# Designing a minibinder against a Parcubacteria PIN family protein

The target was a putative toxin-antitoxin system toxin component of the PIN family, from the Parcubacteria group.

Target sequence: MRAVLDTNVFISALFWTGSPHNVLEKTLEGGFILVISGAILEEIEERLLNKFKFPIADVMSFLEIIVLNSHIAKPNIKLEAVSQDPNDNKIIECAVSGNADYIVTGDKDILELKAFREIKILTPNQFLKIL

Starting minibinder sequence: MNEEVQETYEEYDDELQELANKFLKAIEDNEDLSDEQIKELLSQASYQMNNFAGAAYAMEIGELDGLSEEQKKQLLEILYEAAKEYLEEQIAAN

A model of the two together, with the target as the first chain:
């Protein structure tokens, strides 16, 4: 089972317990194959360092754990699947390139798609129920 | 946890996660916040979110089996409303 997590799932998992935190813990336990891209990693890094002011050592440790426990996709296409937000499109591009079965997100705009091609779009709670 | 209580938890958690994402974006987009203000806002959000999630966990592991199903739903609602109120207040202020 292969899934892409929306960037906010990673960010929320650092700030509080709850369904995003539980999804991330499941991949660290081998419960599913996490698919990610350089673009998503860059967004996580930029937001934690520059927006939320996390210490660089903590950010680098977090990114290392993600990379060591994930499959890195290398998207080479551009999609305009959701309301022209480039950050949302990079999630779908990663999922297509990485042959993901699922996209896990709390973003209502992405969830309204219900699916993109054969890729199902689920909330963190919905995804936890199928693991 | 019983199916009705689990559905209540999932509905509230889904709503809180969406609201928390809007809260995070509001903080990110506010260039007037100091590092200390960001830390305090995040700390208070974590407190509220963890109160809600902690109650759900306690129910899952049986620590709150002394509560009726209606009492469990009421507790989730109280903690959900507290978290929702804080997040909405900060979204509006920032």
């Amino acid at each position: 089972m292969r899934a892409v997590l929306d960037t906010n799932v990673f960010i929320s998992a650092l700030f509080w317990t709850g369904s995003p935190h539980n999804v991330l813990e499941k991949t660290l336990e081998g419960g599913f194959i996490l698919v990610i891209s350089g673009a998503i990693l860059e967004e996580i890094e930029e937001r934690l360092l520059n927006k939320f002011k996390f210490p660089i050592a903590d950010v680098m440790s977090f990114l290392e754990i993600i990379v060591l426990n994930s499959h890195i996709a290398k998207p080479n296409i551009k999609l305009e699947a959701v309301s022209q937000d480039p950050n949302d499109n990079k999630i779908i591009e990663c999922a297509v390139s990485g042959n993901a079965d699922y996209i896990v997100t709390g973003d209502k705009d992405i969830l309204e798609l219900k699916a993109f091609r054969e890729i199902k779009i689920l909330t963190p709670n919905q995804f936890l129920k199928i693991l | 946890m019983n199916e009705e209580v689990q559905e209540t938890y999932e509905e509230y958690d889904d709503e809180l996660q969406e609201l928390a994402n809007k809260f995070l974006k509001a903080i990110e987009d506010n260039e007037d916040l100091s590092d200390e203000q960001i830390k305090e806002l995040l700390s208070q959000a974590s407190y509220q979110m963890n109160n809600f999630a902690g109650a759900a966990y306690a129910m899952e592991i049986g620590e709150l089996d002394g509560l009726s199903e209606e009492q469990k739903k009421q507790l989730l609602e109280i903690l959900y409303e507290a978290a929702k109120e804080y997040l909405e207040e900060q979204i509006a202020a920032n």

All structures and effects on binding described here were predicted by a computational model, not measured.

## The aromatic patch and its neighbors

The first variant, A20Q/L24F, changed binder helix 1, where Ala20 had rested against the target's Trp16 and Leu24 against its Phe15, Trp16 and Phe52. The pair was predicted to improve binding and became the working design. Gln20 hydrogen-bonded to target Ser12 and Trp16, while Phe24 met target Ile11, Phe15 and Phe52. The larger ring may have filled this hydrophobic patch better, though either substitution could have supplied the gain.

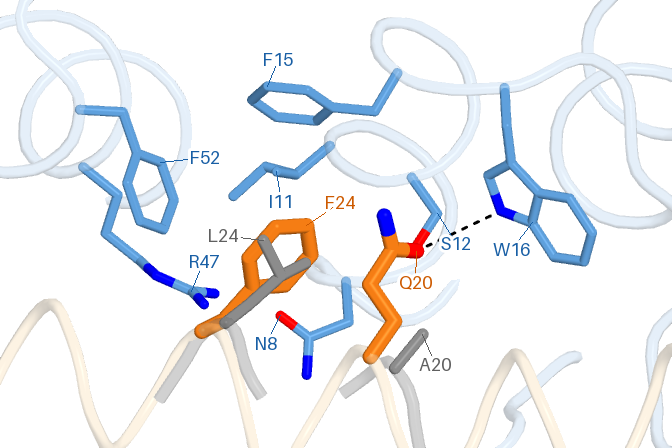
L24F and A20Q near target Ile11, Ser12, Phe15, Trp16 and Phe52, with old side chains in gray, new ones in orange and target residues in blue. Only one of the repeated predictions is pictured each time, with dashes for its possible hydrogen bonds; the text counts only contacts that most of the models share.

Next came E28D/M49H. Binder Glu28 had formed a salt bridge with target Arg47 and lain against Lys51 and Phe52, while Met49 on helix 2 had covered target Trp16. Computed binding went down sharply. The binder could not be placed reliably, so there were no new contacts to interpret. The shorter aspartate may have fallen short of Arg47, or the more polar histidine may have suited Trp16 poorly.

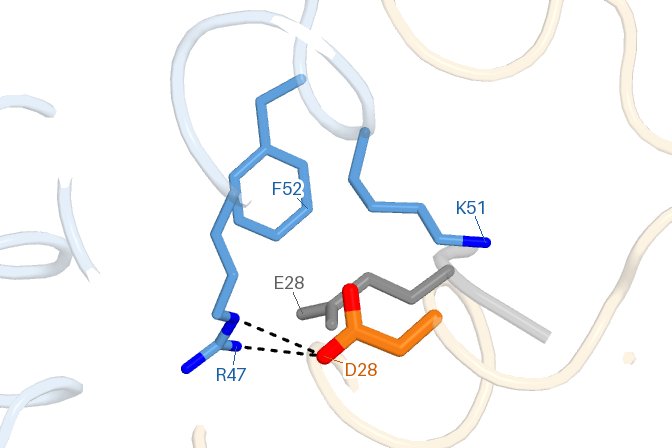
E28D beside target Arg47, Lys51 and Phe52.

In K39I/K72Q, Lys39 on binder helix 2 had only grazed target Lys53, and Lys72 on helix 3 had made no consistent contact. The variant ranked about level with the working design and was not kept. Ile39 stayed just as marginal and Gln72 found no partner, so both positions probably contributed little to the interface.

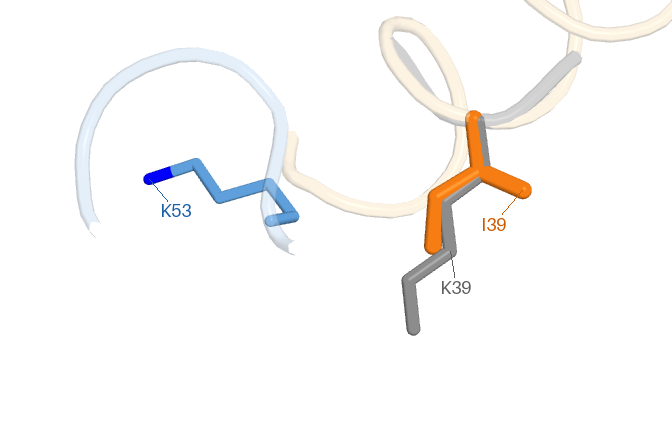
K39I beside target Lys53.

N21W/D35T replaced binder Asn21, which had hydrogen-bonded to target Asn8, and Asp35 on helix 2, which had formed a salt bridge with target Lys53. The prediction hardly moved, and the working design stayed. Trp21 spread across target Asp6, Asn8, Val9 and Thr105 through Asp107 and hydrogen-bonded to Ser12, while Thr35 touched Lys53 without pairing charges. Covering acidic groups with a large ring costs them their hydration, which may have offset the extra contact.

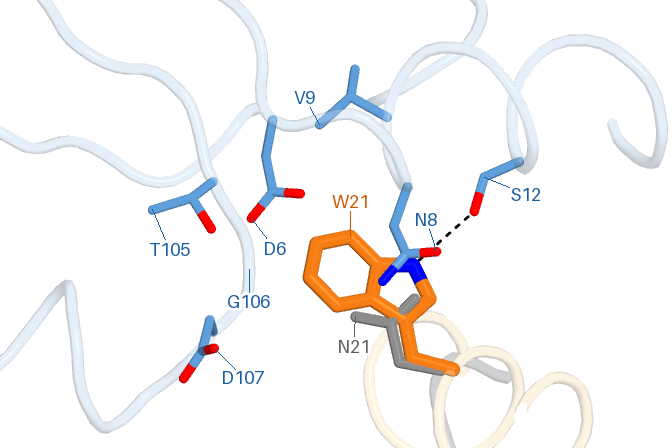
N21W among target Asp6, Asn8, Val9, Ser12, Thr105, Gly106 and Asp107.

## The Lys129 edge and the Trp16 loop

E10Q/L16K altered two helix 1 residues: Glu10, which had touched target Asn125 and paired with Lys129, and Leu16, which had leaned on target Trp16. This variant came out far behind in the prediction. Gln10 reached Lys129 with a hydrogen bond in place of the salt bridge, and Lys16 made no lasting contact. Both substitutions made the binder more positive, and the lost charge pair and lost hydrophobic contact were each plausible causes.

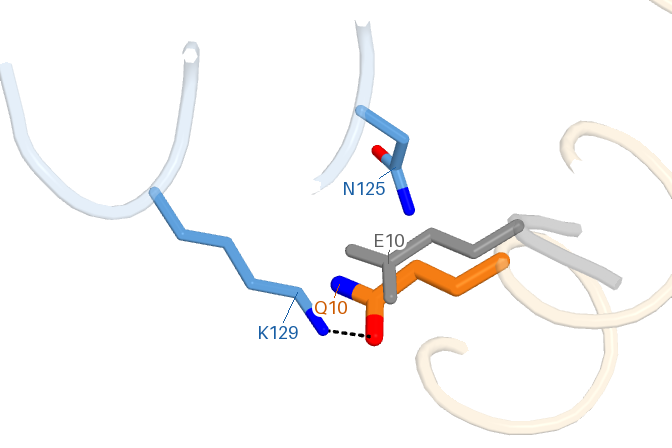
E10Q beside target Asn125 and Lys129.

Q20A/A53G removed the binder glutamine that had bonded to target Ser12 and Trp16, along with the helix 2 methyl group that had met target Thr17. Computed binding was essentially unchanged, and neither substitution was kept. Ala20 sat against Trp16, binder Phe24 picked up Ser12 and Trp16, and Gly53 scarcely reached Thr17. The Gln20 hydrogen bonds therefore looked dispensable, perhaps because Phe24 could cover the same surface.

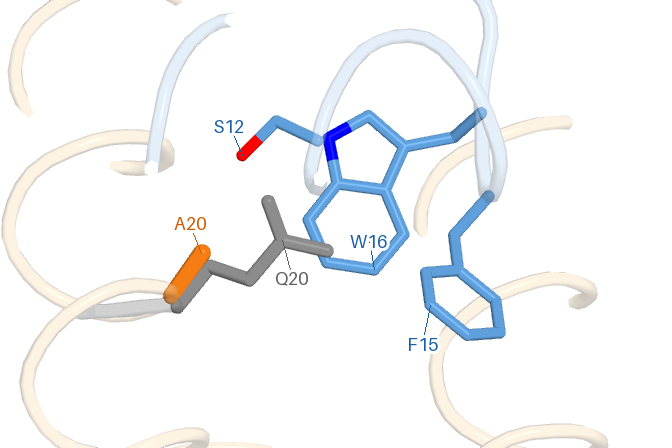
Q20A near target Ser12, Phe15 and Trp16.

D14T/Q20V took away the same glutamine together with binder Asp14, a hydrogen-bonding partner of target Asn125. It ranked lower than the working design. Thr14 only brushed Asn125, and Val20 made little contact with target Ser12 or Trp16. Both new residues are beta-branched, which helices tend to disfavor, so a less stable helix 1 may have compounded the lost contacts.

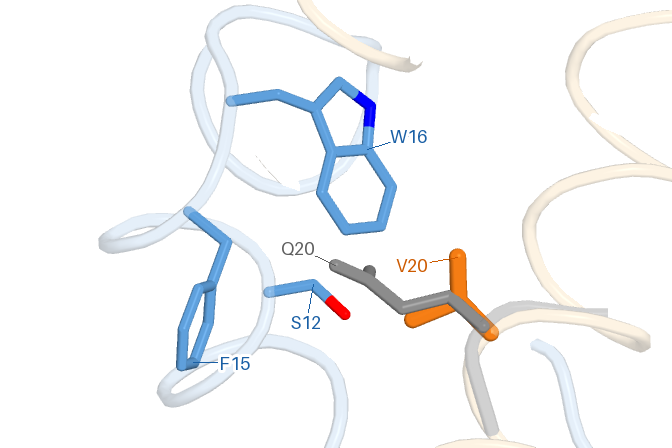
Q20V near target Ser12, Phe15 and Trp16.

On helix 2, F52A/A53D changed the binder's own Phe52, which had skimmed target Trp16, and Ala53, which had rested on target Thr17. The pair was predicted to impair binding. Ala52 lost touch with the target, while Asp53 contacted Thr17 and hydrogen-bonded to the Gly18 backbone. Farther away, binder Glu10 and Asp14 lost contacts with target Asn125, suggesting that the new local fit came at the expense of helix 1.

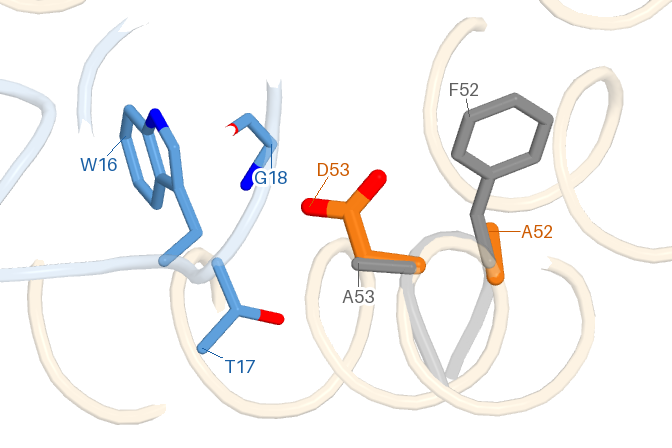
A53D and F52A beside target Trp16, Thr17 and Gly18.

## The Pro20 surface and the Lys53 rim

Q17F/D35W introduced aromatic rings at binder Gln17, which had touched target Pro20 and Pro124, and at Asp35, the partner of target Lys53. It came out about even in the prediction and was not carried forward. Phe17 kept both prolines and added target Asn8, Val9, Ser12 and Gly106. Trp35 touched Lys53 without a salt bridge, and binder Ile38 lost its contacts with target Phe52 and Lys53, so gains and losses may have cancelled.

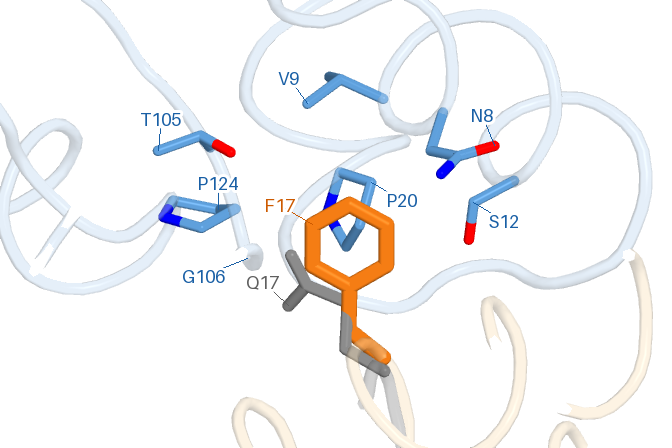
Q17F among target Asn8, Val9, Ser12, Pro20, Gly106 and Pro124.

L16I/I38W exchanged binder Leu16, which had lain against target Trp16, and Ile38 on helix 2, which had lain against target Phe52 and Lys53. Computed binding went down by a wide margin. Ile16 still reached Trp16, while Trp38 met target Lys51 and Phe52. Binder Ile27 lost that phenylalanine and Asp35 lost its close packing with Lys53. Crowding by the tryptophan seemed a likely cause, although a cost from Ile16 could not be excluded.

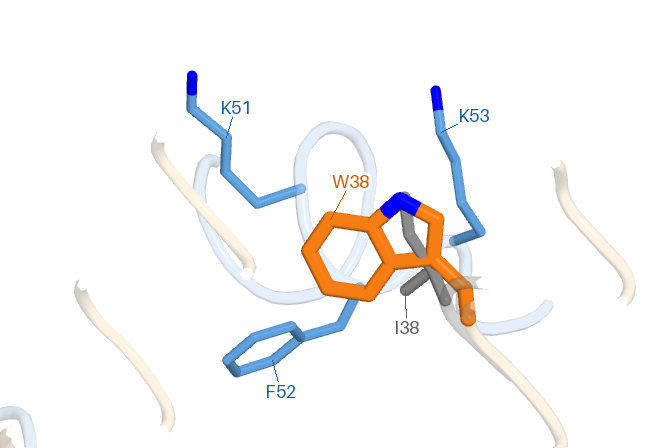
I38W beside target Lys51, Phe52 and Lys53.

Q17I/I78E replaced binder Gln17, the neighbor of target Pro20 and Pro124, and Ile78 on helix 3, which had no regular contact with the target. The variant came out ahead in the prediction, and both substitutions joined the working design. Ile17 settled against target Trp16 and Pro20, and binder Ala53 also reached Trp16. Glu78 remained outside the interface, so hydrophobic packing by Ile17 was the likelier explanation, though it was not tested alone.

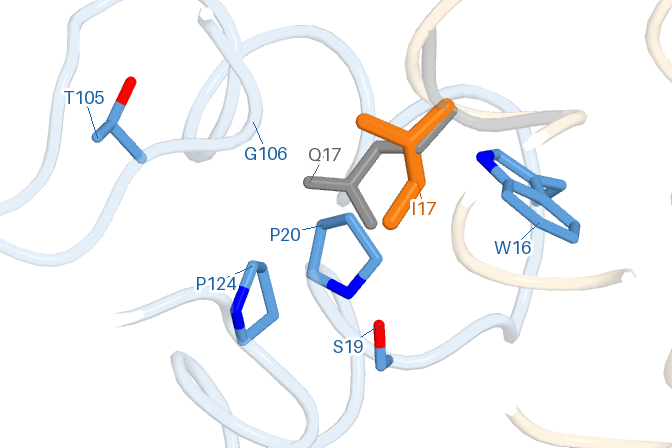
Q17I near target Trp16, Pro20 and Pro124.

I17F/Q20M then replaced that isoleucine, along with binder Gln20 and its hydrogen bonds to target Ser12 and Trp16. It ranked about the same as the new working design and was set aside. Phe17 retained Trp16 and Pro20 and extended to target Asn8, Val9, Ser12, Gly106 and Pro124, while Met20 lay on Trp16. Binder Asp13 and Asn50 also gave up some hydrogen bonding, which may have balanced the broader packing.

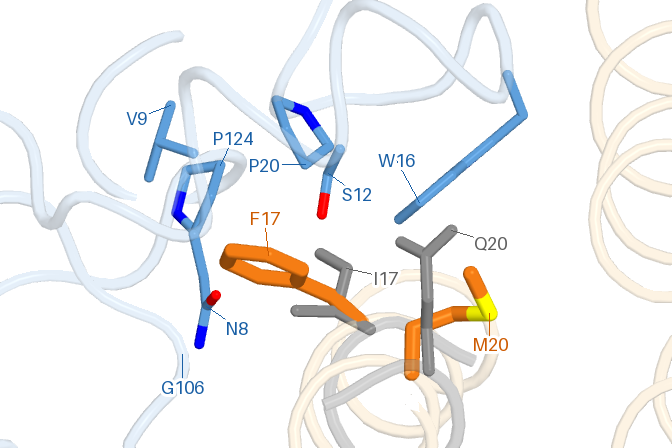
I17F and Q20M among target Asn8, Val9, Ser12, Trp16, Pro20 and Pro124.

## Polar contacts at Asn125, Lys129 and Thr17

Y9H/E10D changed binder Tyr9, in loose contact with target Gly18, Ser19, Asn22 and Asn125, and shortened Glu10, the partner of target Lys129. Computed binding held steady, and the working design was retained. His9 had no persistent contact, but Asp10 kept the salt bridge and still touched Asn125, now also through a backbone hydrogen bond. Charge seemed to matter more than length at position 10.

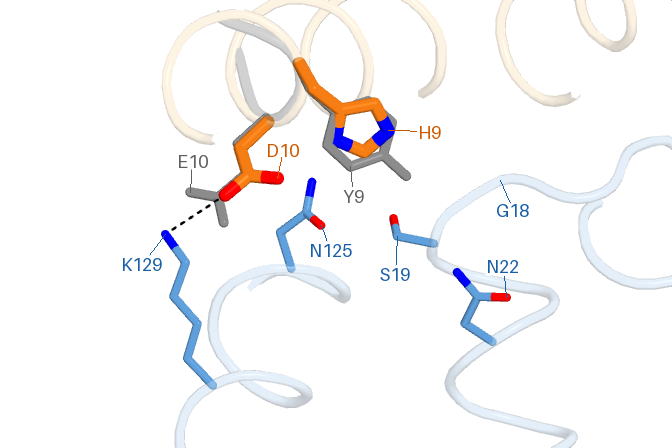
E10D and Y9H near target Gly18, Ser19, Asn22, Asn125 and Lys129.

E10Q/N50F neutralized the same glutamate and replaced Asn50 on binder helix 2, which had touched target Trp16 and hydrogen-bonded to the Phe15 and Thr17 backbones and the Thr17 side chain. The variant ranked far lower. Gln10 again traded the salt bridge for a hydrogen bond, and Phe50 made only glancing contact with Thr17. A phenyl ring cannot satisfy a loop's polar groups as an amide does, which probably added to any cost of the missing charge.

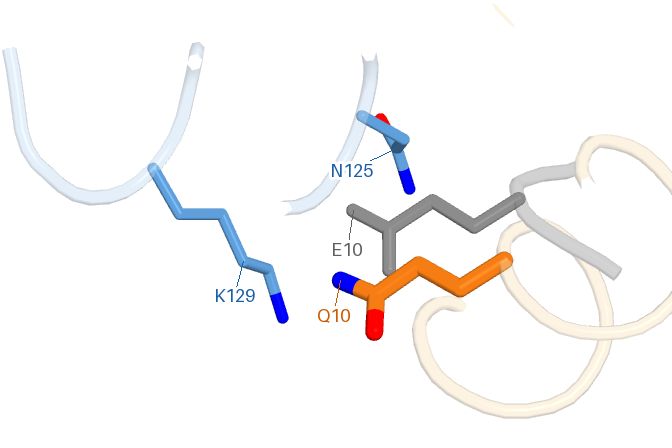
E10Q with target Asn125 and Lys129.

## Along helix 1 and across to the Phe15 backbone

F24L/D35N restored the starting leucine where binder Phe24 had met target Ile11, Phe15 and Phe52, and neutralized Asp35 opposite target Lys53. It came out behind in the prediction. Leu24 contacted Phe15, Trp16 and Phe52 but not Ile11, and Asn35 touched Lys53 without the salt bridge. Variants carrying Thr35 or Trp35 had lost that bridge and stayed level, which pointed tentatively to the missing ring as the cause.

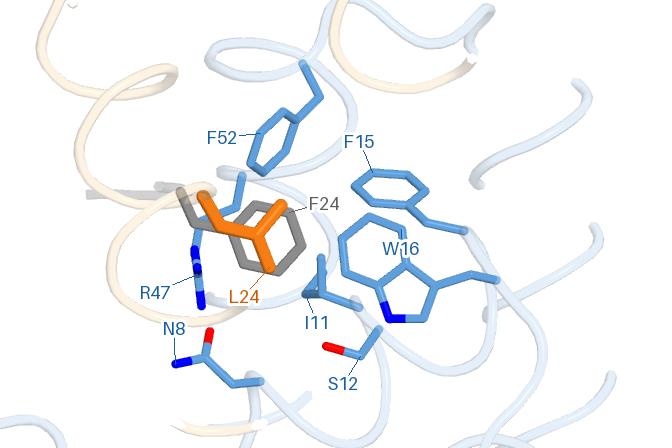
F24L among target Ile11, Phe15, Trp16 and Phe52.

I17Q/Q20A returned two binder positions to their starting residues. Ile17 had contacted target Trp16 and Pro20, and Gln20 had bonded to target Ser12 and Trp16. Computed binding went down. Gln17 kept only Pro20, and although Ala20 and Phe24 touched Trp16, binder Leu16 and Ala53 no longer did. Since Ala20 had been tolerated in an earlier pairing, losing the isoleucine was the more probable reason.

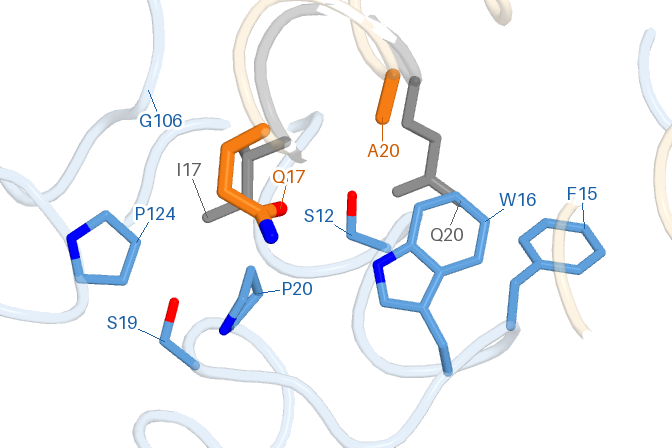
I17Q and Q20A near target Ser12, Trp16 and Pro20.

I17V/N21T trimmed the binder isoleucine facing target Trp16 and Pro20 and replaced Asn21, the partner of target Asn8. The prediction showed no clear change, so the pair was not adopted. Val17 preserved both contacts, Thr21 hardly reached Asn8, and binder Glu15 gained a salt bridge to target Lys108. A smaller aliphatic residue apparently sufficed at position 17, and the Asn8 bond was either minor or compensated.

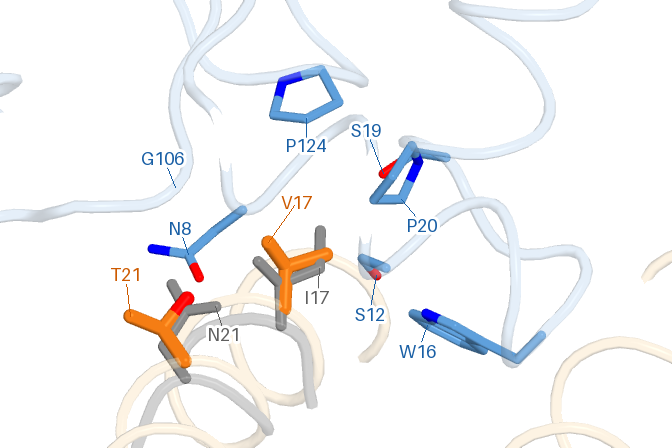
I17V and N21T near target Asn8, Trp16 and Pro20.

E10Q/S46T changed binder Glu10, paired with target Lys129, and Ser46 on helix 2, which had hydrogen-bonded to the target's Phe15 backbone. It was predicted to impair binding. Thr46 kept that bond, but binder Asn50 lost its own to the same backbone, and Gln10 formed no salt bridge. Every variant containing Gln10 had now fallen behind, implicating the charge, though each carried a second substitution that could have contributed.

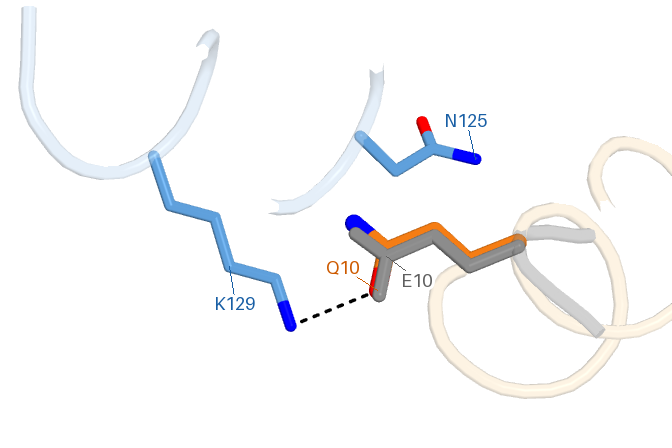
E10Q opposite target Asn125 and Lys129.

## The whole interface

The best design overall combined Q17I/A20Q/L24F/I78E. It ranked far higher than the starting design, and its interface was predicted with confidence.

Final sequence: MNEEVQETYEEYDDELIELQNKFFKAIEDNEDLSDEQIKELLSQASYQMNNFAGAAYAMEIGELDGLSEEQKKQLLEELYEAAKEYLEEQIAAN

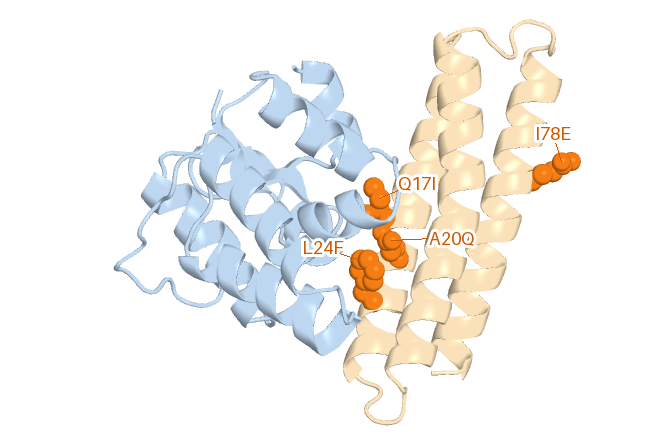
The final complex, with the target in pale blue, the binder in pale orange and side chains that differ from the start as orange spheres.

The predictions favored a binder that covered the target's Ile11, Phe15, Trp16, Pro20 and Phe52 with well-fitted hydrophobic side chains from helices 1 and 2. On the binder, that meant phenylalanine at 24 and isoleucine or valine at 17, supported by Leu16, Ile27, Ile38, Leu42 and Met49. Phenylalanine at 17 was tolerated, but its wider reach brought no net gain, and neither did tryptophan at 21.

Around this core, the predictions favored an acidic residue at binder position 10 for target Lys129, Glu28 for target Arg47, Asp14 for target Asn125, and Asn50 for the target backbone at Phe15 and Thr17. Binder Asp13 and Ser46 added further hydrogen bonds. Positions 21, 35 and 39 were more forgiving, and position 20 accepted glutamine, alanine or methionine, though the variant with valine fell behind.

Because substitutions came in pairs, these preferences remain inferences. The predictions argued most strongly against neutralizing binder Glu10, shortening Glu28, putting polar or charged residues at 16 or 49, crowding position 38, or replacing the amide of Asn50 with an aromatic ring.